# Swapping residues in an antibody Fv against an Advenella DUF86 domain-containing protein

Target, a DUF86 domain-containing protein from Advenella: MNPNRQPLQHYLAQILEAIKRLQTHTGNISEINFLSNIPAQDSSLHELANIAQSCRALCQFYELYAKANPQIPFQAMARFDQLPDGEKNPEILDLEAMDLWEIIKVDLPRFQQQVTQAQTVLKQKKS

Starting Fv, with its heavy (H:) and light (L:) chains each numbered sequentially: VH: EVQLVESGAEVKKPGSSVKVSCKASGYTFTNSKIHWVRQAPGQGLEWMGGILFLFGRTYYAQKFQGRVTITADESTSTAYMELSSLRSEDTAVYYCARYPTSKDIDGGVWGQGTTVTVSS VL: QSALTQPASVSGSLGQSVTISCTGTSSNIGGFNGVSWYQQHPGKAPNLMIYENIRASGVSNRFSGSKSGNTASLTISGLQAEDEADYYCSSRADIVIYVFGGGTKLTVL

Co-folded model of the target and the binder:
Amino acid sequence: MNPNRQPLQHYLAQILEAIKRLQTHTGNISEINFLSNIPAQDSSLHELANIAQSCRALCQFYELYAKANPQIPFQAMARFDQLPDGEKNPEILDLEAMDLWEIIKVDLPRFQQQVTQAQTVLKQKKS
Amino acid sequence: EVQLVESGAEVKKPGSSVKVSCKASGYTFTNSKIHWVRQAPGQGLEWMGGILFLFGRTYYAQKFQGRVTITADESTSTAYMELSSLRSEDTAVYYCARYPTSKDIDGGVWGQGTTVTVSS
Amino acid sequence: QSALTQPASVSGSLGQSVTISCTGTSSNIGGFNGVSWYQQHPGKAPNLMIYENIRASGVSNRFSGSKSGNTASLTISGLQAEDEADYYCSSRADIVIYVFGGGTKLTVL
């Protein structure tokens, strides 16, 4: 039992808030400027780590929900910055700025849409 | 050493499907991208699509949209490409490849190729 | 009909230099990083030679890559017999979409 367990909706909201903060760091930056902008890259990696942490908690406390929605990459996101034994994922440390940019511009908007839809479905089921 | 090893040659009839595997070794698979490229006899290289394993993100050349399915199994470090509704013009060598990056040039390797022959 | 245009063939004599061009648009070579060059001998898989202007390990310094605007170039100096092969360029054409050139057959005279 973890005394810090929160409702499922809390973790979905945390994920969306972290994506919004990340988009603020990159909102008006061109690809070329991002590739040379170390502060923006570092801020983006920090927010990806925050997303991964929220996904880990979601997968830990709501495993059945995560497994019932395999199209939403909660488990992949949960492992983004950690190996199964809790060590840092060395691939994030070697991630090129171009690959990070792909994640930000292609993968995160897709994930954001999926999580937003999940929130809507949960609200409808409550009604 | 980074390696991509593909499944063996296939002979197929028109209208059937083929599934080619590509086992990767020598690097951490999670943030890896695997691309599929084919080469018909006497022809050039043709990019078909790819997958980013981290999110299971697939992307396809428009020509192959609807006929190709690319998947991955992280537990076995294996990518798959399935091409359906085969025609004689799908006869080709099918390669899996990693695209290089500035920090990992030598990770830009190709599988040995899988010959798929489609004949009636 | 490739998105990237390469000459169908080039030739040069032993010891000379040749340049293979790869011309695209601002929507691929001109707009994205990641141009790469591949060498393919008959019956073999392609091998990476150059990524941008950086040589793969074991590739002779006789090979160099460059890019200006919408055109990438592969230059091979001091031509040797084993350089006779097909050469392909590749570029991104969107954030996650890739394209190849049509290939260039290099003949060493």

Nothing here is measured; all structures and outcomes are computed predictions.

## Trial 1: H:Ser102→Pro

Is H:Ser102→Pro predicted to give a better binder than the starting design?

Result: Yes, a better one, and it becomes the baseline.

In CDR-H3, serine hydrogen bonds to target Glu96 through its backbone and side chain. Proline gives up those bonds and only grazes target Glu96 and Met98, while H:Lys33 gains packing against target Glu102. The contacts hardly explain the gain, though proline may stiffen the loop in a useful shape.

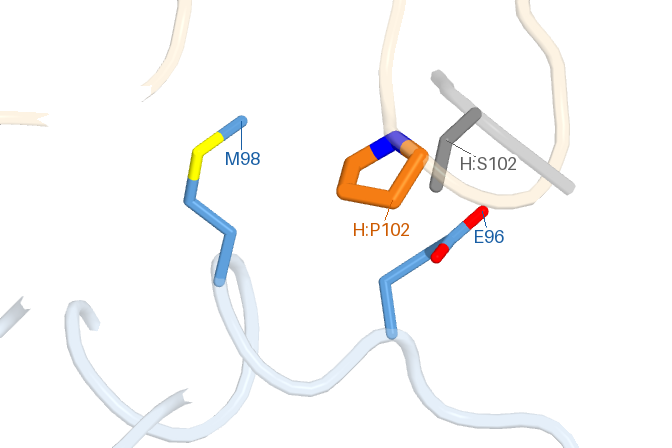
H:Ser102→Pro, with the old side chain in gray, the new one in orange, and target Glu96 and Met98 in blue. Only one of the repeated predictions is pictured each time, with dashes for its possible hydrogen bonds; some don't hold up in repeat predictions, and the text doesn't count them.

## Trial 2: H:Leu54→Gln and L:Ile95→Tyr

True or false: with H:Leu54→Gln and L:Ile95→Tyr, predicted binding falls below the baseline's.

Result: True, by a wide margin. Neither swap is kept.

In CDR-H2, leucine rests against target Ala76 and Phe80, whereas glutamine keeps only Phe80. In CDR-L3, tyrosine retains isoleucine's contacts with target Lys105 and Val106 but trades Glu102 for Trp101. H:Lys33 also loses its packing with target Glu102. A polar amide may suit the hydrophobic patch poorly, but this trial cannot separate the swaps.

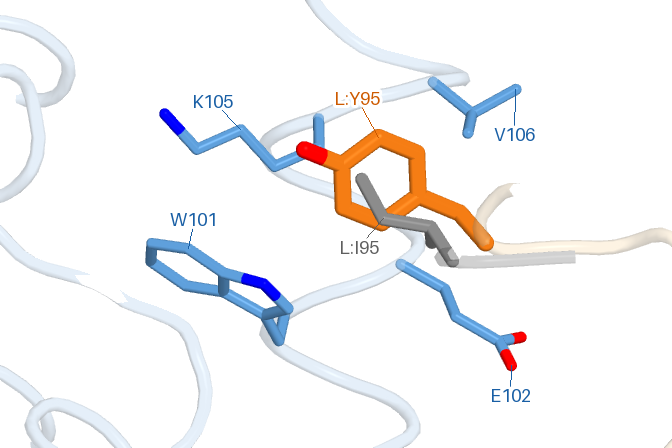
L:Ile95→Tyr beside target Trp101, Glu102, Lys105 and Val106.

## Trial 3: H:Thr101→Ser

Is the H:Thr101→Ser variant modelled as a poorer binder than the baseline?

Result: No, about equivalent. Threonine stays.

Serine preserves this CDR-H3 position's hydrogen bond to target Glu96 but no longer packs against it, while H:Pro102 settles onto target Met98. Threonine's extra methyl group appears dispensable.

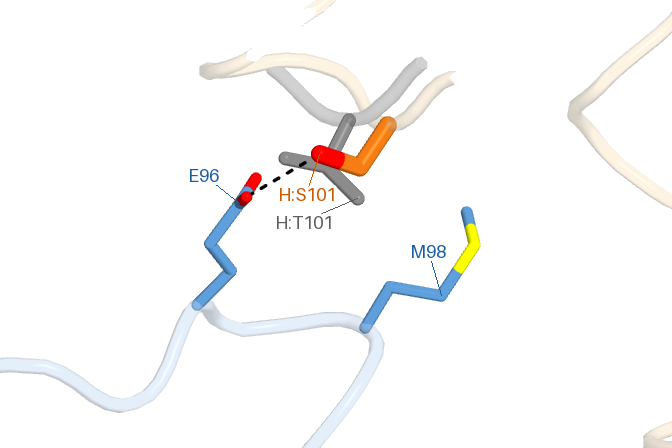
H:Thr101→Ser with target Glu96 and Met98.

## Trial 4: H:Lys103→Glu

Is H:Lys103→Glu expected to make the Fv less effective at binding?

Result: No, about equally effective. The baseline is unchanged.

This CDR-H3 lysine lies against target Glu96 and makes a backbone hydrogen bond to it. Glutamate keeps the packing, loses the bond and, along with H:Asp104, puts negative charge near Glu96. H:Pro102 gains contact with target Met98, and L:Asn33 leaves target Leu35. The contacts do not explain why the like charges are tolerated.

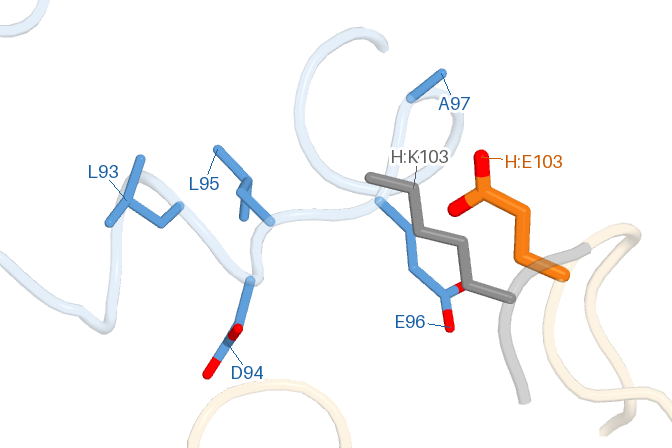
H:Lys103→Glu alongside target Leu93 through Ala97.

## Trial 5: L:Phe32→Tyr and L:Arg92→Ile

Would ordering L:Phe32→Tyr with L:Arg92→Ile give me a better predicted binder than I have now?

Result: No, a worse one. Both swaps are dropped.

Phenylalanine in CDR-L1 packs against target Glu31, while arginine in CDR-L3 forms a salt bridge with Glu31 and leans on target Met98. Afterwards, tyrosine merely brushes target Glu31 and Leu35, isoleucine scarcely reaches Met98, and H:Lys33 loses packing with target Glu102. The missing salt bridge is a plausible cause, though neither swap is tested alone.

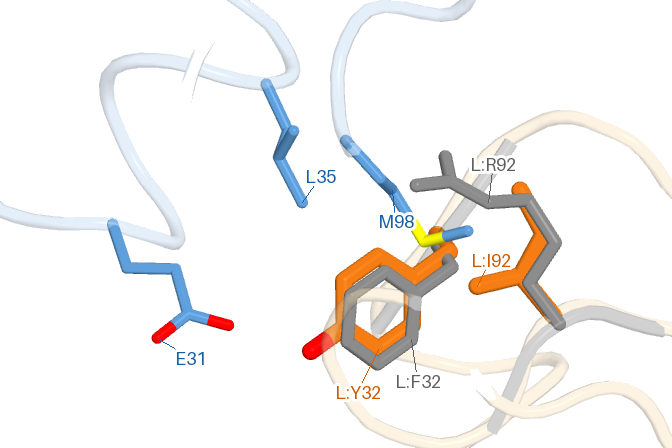
L:Phe32→Tyr and L:Arg92→Ile near target Glu31, Leu35 and Met98, with the old binder laid onto the new pose.

## Trial 6: H:Arg57→Lys and L:Phe32→Val

True or false: with H:Arg57→Lys and L:Phe32→Val, the Fv is no longer expected to bind as well as the baseline.

Result: True, it is predicted to bind less well. The baseline stands.

In CDR-H2, lysine keeps arginine's salt bridges to target Glu102 and Asp107. It loses packing against target Val106 and Arg110, though it also avoids the latter's like charge. The smaller valine only skims target Glu31 and Ile32, where phenylalanine rests on Glu31. Reduced packing at either site could be responsible.

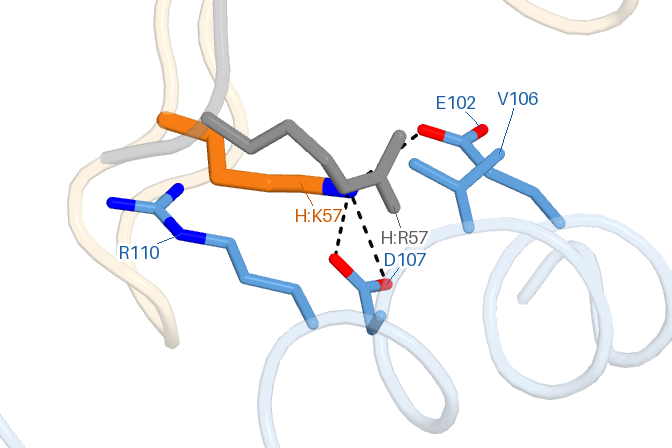
H:Arg57→Lys with target Glu102, Val106, Asp107 and Arg110.

## Trial 7: H:Thr30→Phe

Is the H:Thr30→Phe variant a poorer predicted binder than the baseline?

Result: No, roughly equivalent. The swap is not adopted.

This CDR-H1 position exchanges contact with target Arg79 for Phe80 and Glu91. Elsewhere, H:Pro102 gains packing with target Met98 as H:Lys33 loses it with target Glu102. The gains and losses may simply cancel.

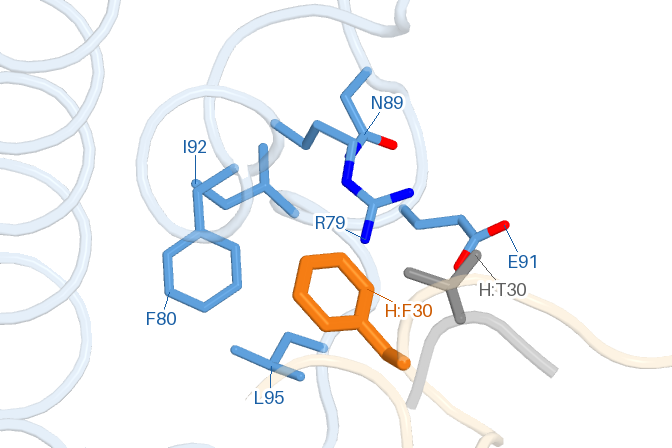
H:Thr30→Phe among target residues including Arg79, Phe80 and Glu91.

## Trial 8: H:Phe29→Ser and H:Thr101→Lys

Do H:Phe29→Ser and H:Thr101→Lys make the modelled Fv less effective at binding?

Result: No, more effective in the prediction. Both swaps join the baseline.

Threonine hydrogen bonds to target Glu96; lysine still packs there but forms a salt bridge with target Asp99 instead. In CDR-H1, phenylalanine has no lasting contact, and serine lightly touches target Asp94. H:Asn31 and H:Pro102 gain packing with target Leu95 and Met98 respectively, while H:Lys33 loses it with target Glu102. Positive charge plausibly suits this acidic stretch, although this trial cannot assign the credit.

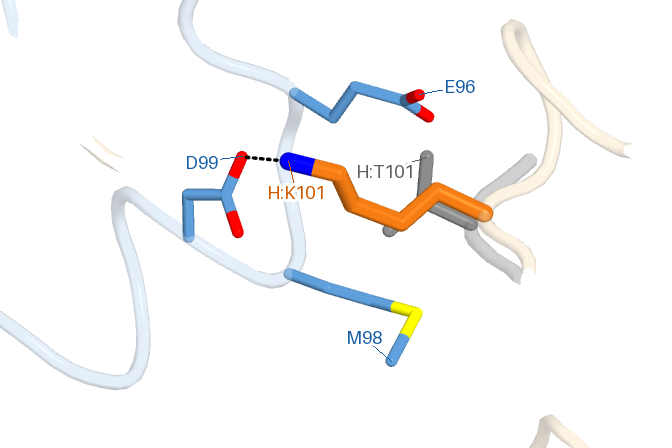
H:Thr101→Lys with target Glu96, Met98 and Asp99.

## Trial 9: H:Thr30→Ile and H:Leu52→Tyr

Would ordering H:Thr30→Ile with H:Leu52→Tyr be expected to give me a better binder?

Result: Yes, a better one. The pair is carried forward.

Isoleucine lies against target Arg79 and Glu91, just as threonine does. In CDR-H2, leucine grazes target Asp107, and tyrosine grazes Ile103 as well.

The clearer changes are nearby. H:Ser29 gains a hydrogen bond to target Asp94, H:Lys33 a salt bridge to target Asp99, and H:Phe55 packing against target Ile103. Meanwhile, H:Asn31 leaves target Leu95 and H:Leu54 leaves target Arg79. One or both swaps may help by repositioning their neighbors.

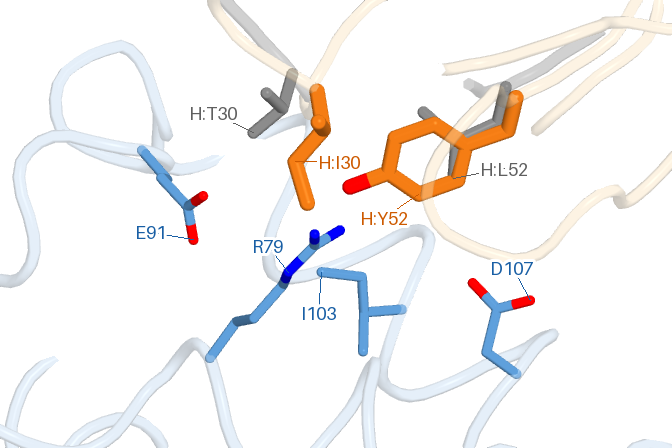
H:Thr30→Ile and H:Leu52→Tyr with target Arg79, Glu91, Ile103 and Asp107.

## Trial 10: H:Lys101→Tyr

True or false: with H:Lys101→Tyr, computed binding falls short of the baseline's.

Result: True, it is predicted to be weaker. Lysine stays.

Lysine now forms salt bridges with target Asp94 and Asp99, hydrogen bonds to the Asp94 backbone and lies along target Glu96. Tyrosine packs against Glu96 and Asp99 and hydrogen bonds to Asp99, but cannot pair charges. H:Ser29 also loses its bond to target Asp94, and H:Pro102 its packing with target Met98. A neutral ring seems a poor substitute among these carboxylates.

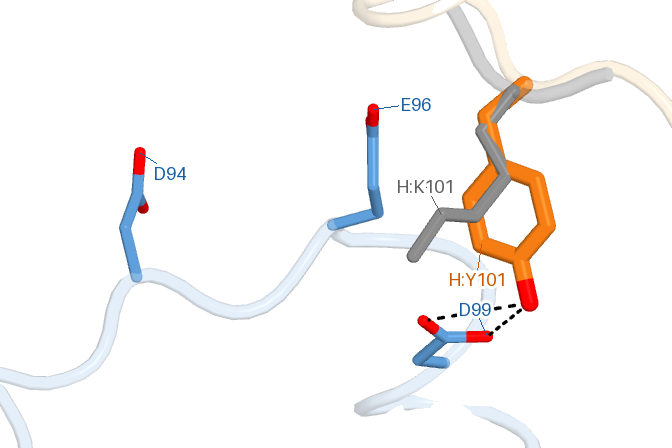
H:Lys101→Tyr with target Asp94, Glu96 and Asp99.

## Trial 11: L:Ile54→Thr and L:Ala56→Pro

Is the variant with L:Ile54→Thr and L:Ala56→Pro predicted to be a poorer binder?

Result: No, about level with the baseline. Neither swap is retained.

These CDR-L2 positions make no consistent contact with the target before or after, which probably explains the lack of effect.

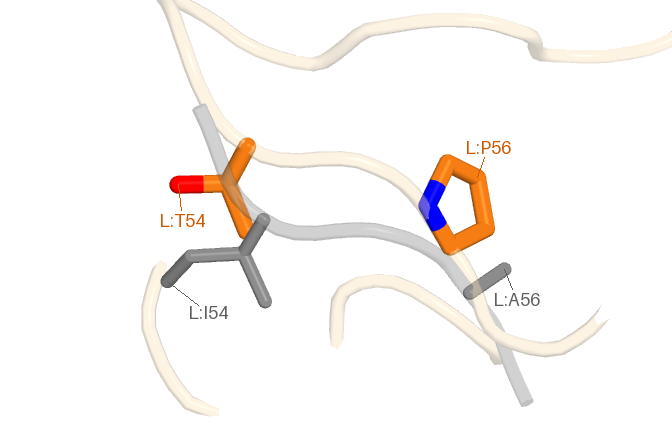
L:Ile54→Thr and L:Ala56→Pro, with no target residue close enough to draw.

## Trial 12: H:Ser29→Phe and H:Lys101→Tyr

Are H:Ser29→Phe and H:Lys101→Tyr predicted to render the Fv less effective at binding?

Result: Yes, less effective. The baseline holds.

Serine hydrogen bonds to target Asp94 and the backbone of target Glu91, whereas phenylalanine finds no stable partner. Tyrosine again replaces lysine's salt bridges with a hydrogen bond to target Asp99, here packing against Glu96, Met98 and Asp99.

At target Met98, H:Tyr99 gains contact as H:Pro102 loses it. At target Glu102, L:Arg92 gains a salt bridge while H:Arg57 loses packing. Since tyrosine alone lowers predicted binding, the share due to phenylalanine is unclear.

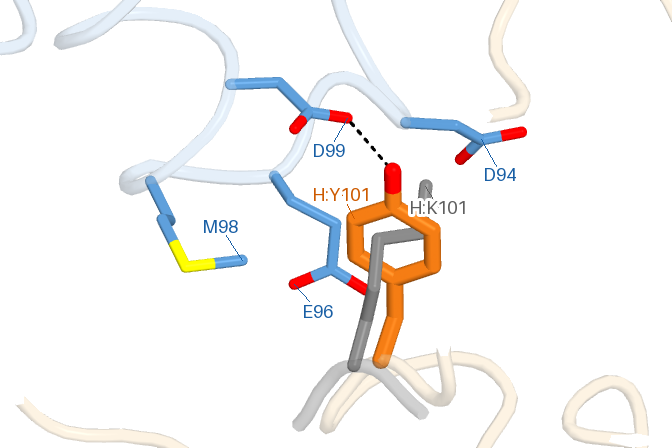
H:Lys101→Tyr with target Asp94, Glu96, Met98 and Asp99.

## Trial 13: H:Thr58→Ala

Would ordering H:Thr58→Ala give me a better predicted binder than the baseline?

Result: No, an essentially equivalent one. Threonine remains.

Although this CDR-H2 position adjoins H:Arg57, neither side chain steadily engages the target, so removing the hydroxyl apparently costs little.

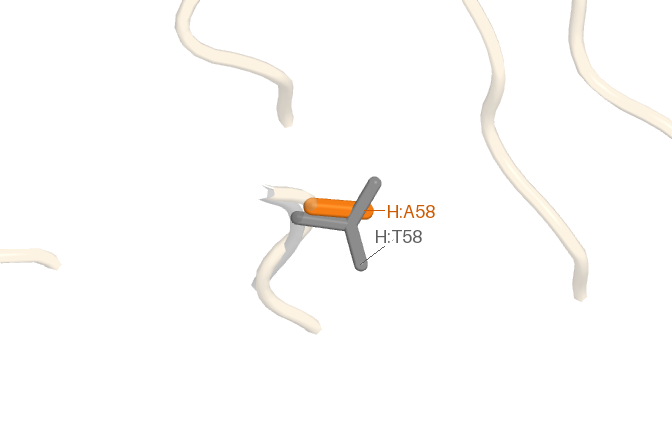
H:Thr58→Ala, with no target residue near enough to show.

## Trial 14: H:Arg57→Lys

True or false: with H:Arg57→Lys alone, the modelled Fv no longer binds as well as the baseline.

Result: True, it is predicted to bind far less well. Arginine stays.

Arginine forms salt bridges with target Glu102 and Asp107 and packs against them and Val106. Here lysine loses all of this and sits against the like-charged target Arg110. Also gone are the links from H:Ser29, H:Lys33 and H:Phe55 to target Asp94, Asp99 and Ile103 respectively.

Lysine keeps the salt bridges in trial 6, so their loss is not inevitable, but it loses Val106 in each case. Arginine's longer reach and broad, flat tip probably matter beyond its charge.

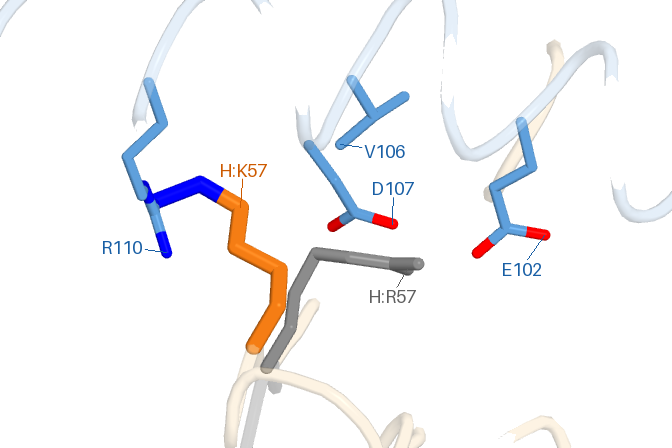
H:Arg57→Lys beside target Glu102, Val106, Asp107 and Arg110.

## Trial 15: H:Lys101→Thr

Is the H:Lys101→Thr variant expected to be a poorer binder than the baseline?

Result: Yes, a poorer one. Lysine is kept.

Threonine recovers its hydrogen bond to target Glu96 but forfeits the salt bridges with target Asp94 and Asp99 and the bond to the Asp94 backbone. H:Ser29 loses its bond to Asp94 too. This reversal isolates one swap from trial 8 and indicates that lysine contributes by itself, probably through its charge and reach.

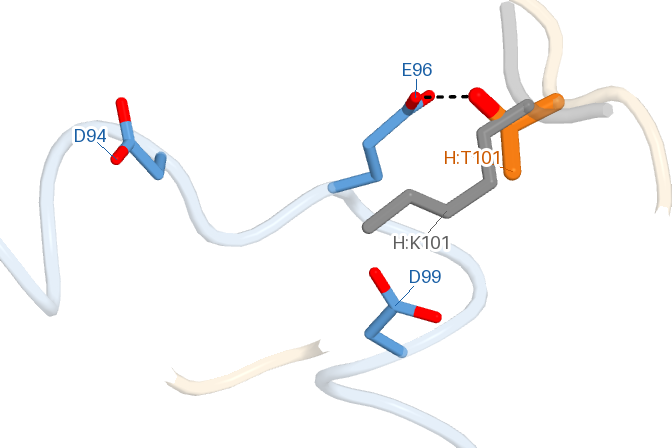
H:Lys101→Thr with target Asp94, Glu96 and Asp99.

## Trial 16: H:Leu54→Gln

Is H:Leu54→Gln alone predicted to make the Fv less effective at binding?

Result: Yes, far less effective. Leucine stays.

Glutamine keeps leucine's contacts with target Ala76 and Phe80 and even adds a hydrogen bond to the Ala76 backbone, while H:Asn31 gains one to the backbone of target Glu91. However, H:Lys33 loses its salt bridge with target Asp99, and H:Lys101 its bond to the backbone of target Asp94.

Stripping water from an amide to place it on a hydrophobic surface may cost more than the new bonds repay. This swap could also account for trial 2, leaving the effect of L:Ile95→Tyr unknown.

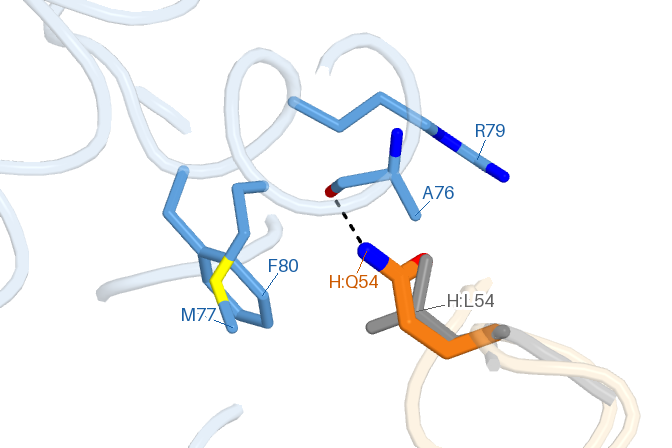
H:Leu54→Gln with target Ala76, Met77, Arg79 and Phe80.

## The design with H:Phe29→Ser, H:Thr30→Ile, H:Leu52→Tyr, H:Thr101→Lys and H:Ser102→Pro

The best design overall is the baseline set in trial 9. It is predicted to bind far better than the starting Fv, and its interface is modelled with confidence.

Final sequence: VH: EVQLVESGAEVKKPGSSVKVSCKASGYTSINSKIHWVRQAPGQGLEWMGGIYFLFGRTYYAQKFQGRVTITADESTSTAYMELSSLRSEDTAVYYCARYPKPKDIDGGVWGQGTTVTVSS VL: QSALTQPASVSGSLGQSVTISCTGTSSNIGGFNGVSWYQQHPGKAPNLMIYENIRASGVSNRFSGSKSGNTASLTISGLQAEDEADYYCSSRADIVIYVFGGGTKLTVL

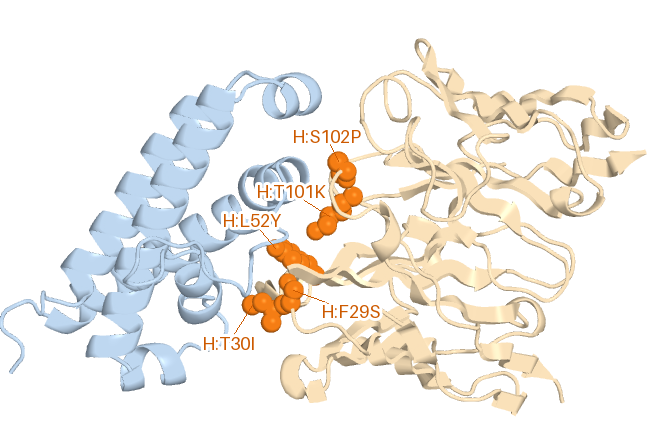
The whole final complex, with the target in pale blue, the binder in pale orange and the side chains that differ from the start as orange spheres.

## What does this target want from a binder?

The predictions favor long, positive side chains facing the target's acidic residues. H:Lys101 pairs with target Asp94 and Asp99 and outperforms threonine and tyrosine. H:Arg57 spans target Glu102 and Asp107 and outperforms lysine. H:Lys33 bridges target Asp99 and Glu102, and L:Arg92 pairs with target Glu31, though neither is tested alone.

They also favor hydrophobic side chains on the target's nonpolar patch: H:Leu54 against the helical Ala76 and Phe80, beside the unvaried H:Phe55 against target Pro73, Ala76, Met77 and Ile103. H:Pro102, resting on target Met98, is preferred to serine. H:Ser29 supplies hydrogen bonds to the target loop at Glu91 and Asp94, though its separate value is uncertain, and H:Ile30 and H:Tyr52 are supported only as a pair.

The predictions argue against glutamine in place of H:Leu54, lysine in place of H:Arg57, neutral replacements for H:Lys101, and combining L:Phe32→Tyr with L:Arg92→Ile. The swaps tried away from the contact surface offer no predicted gain.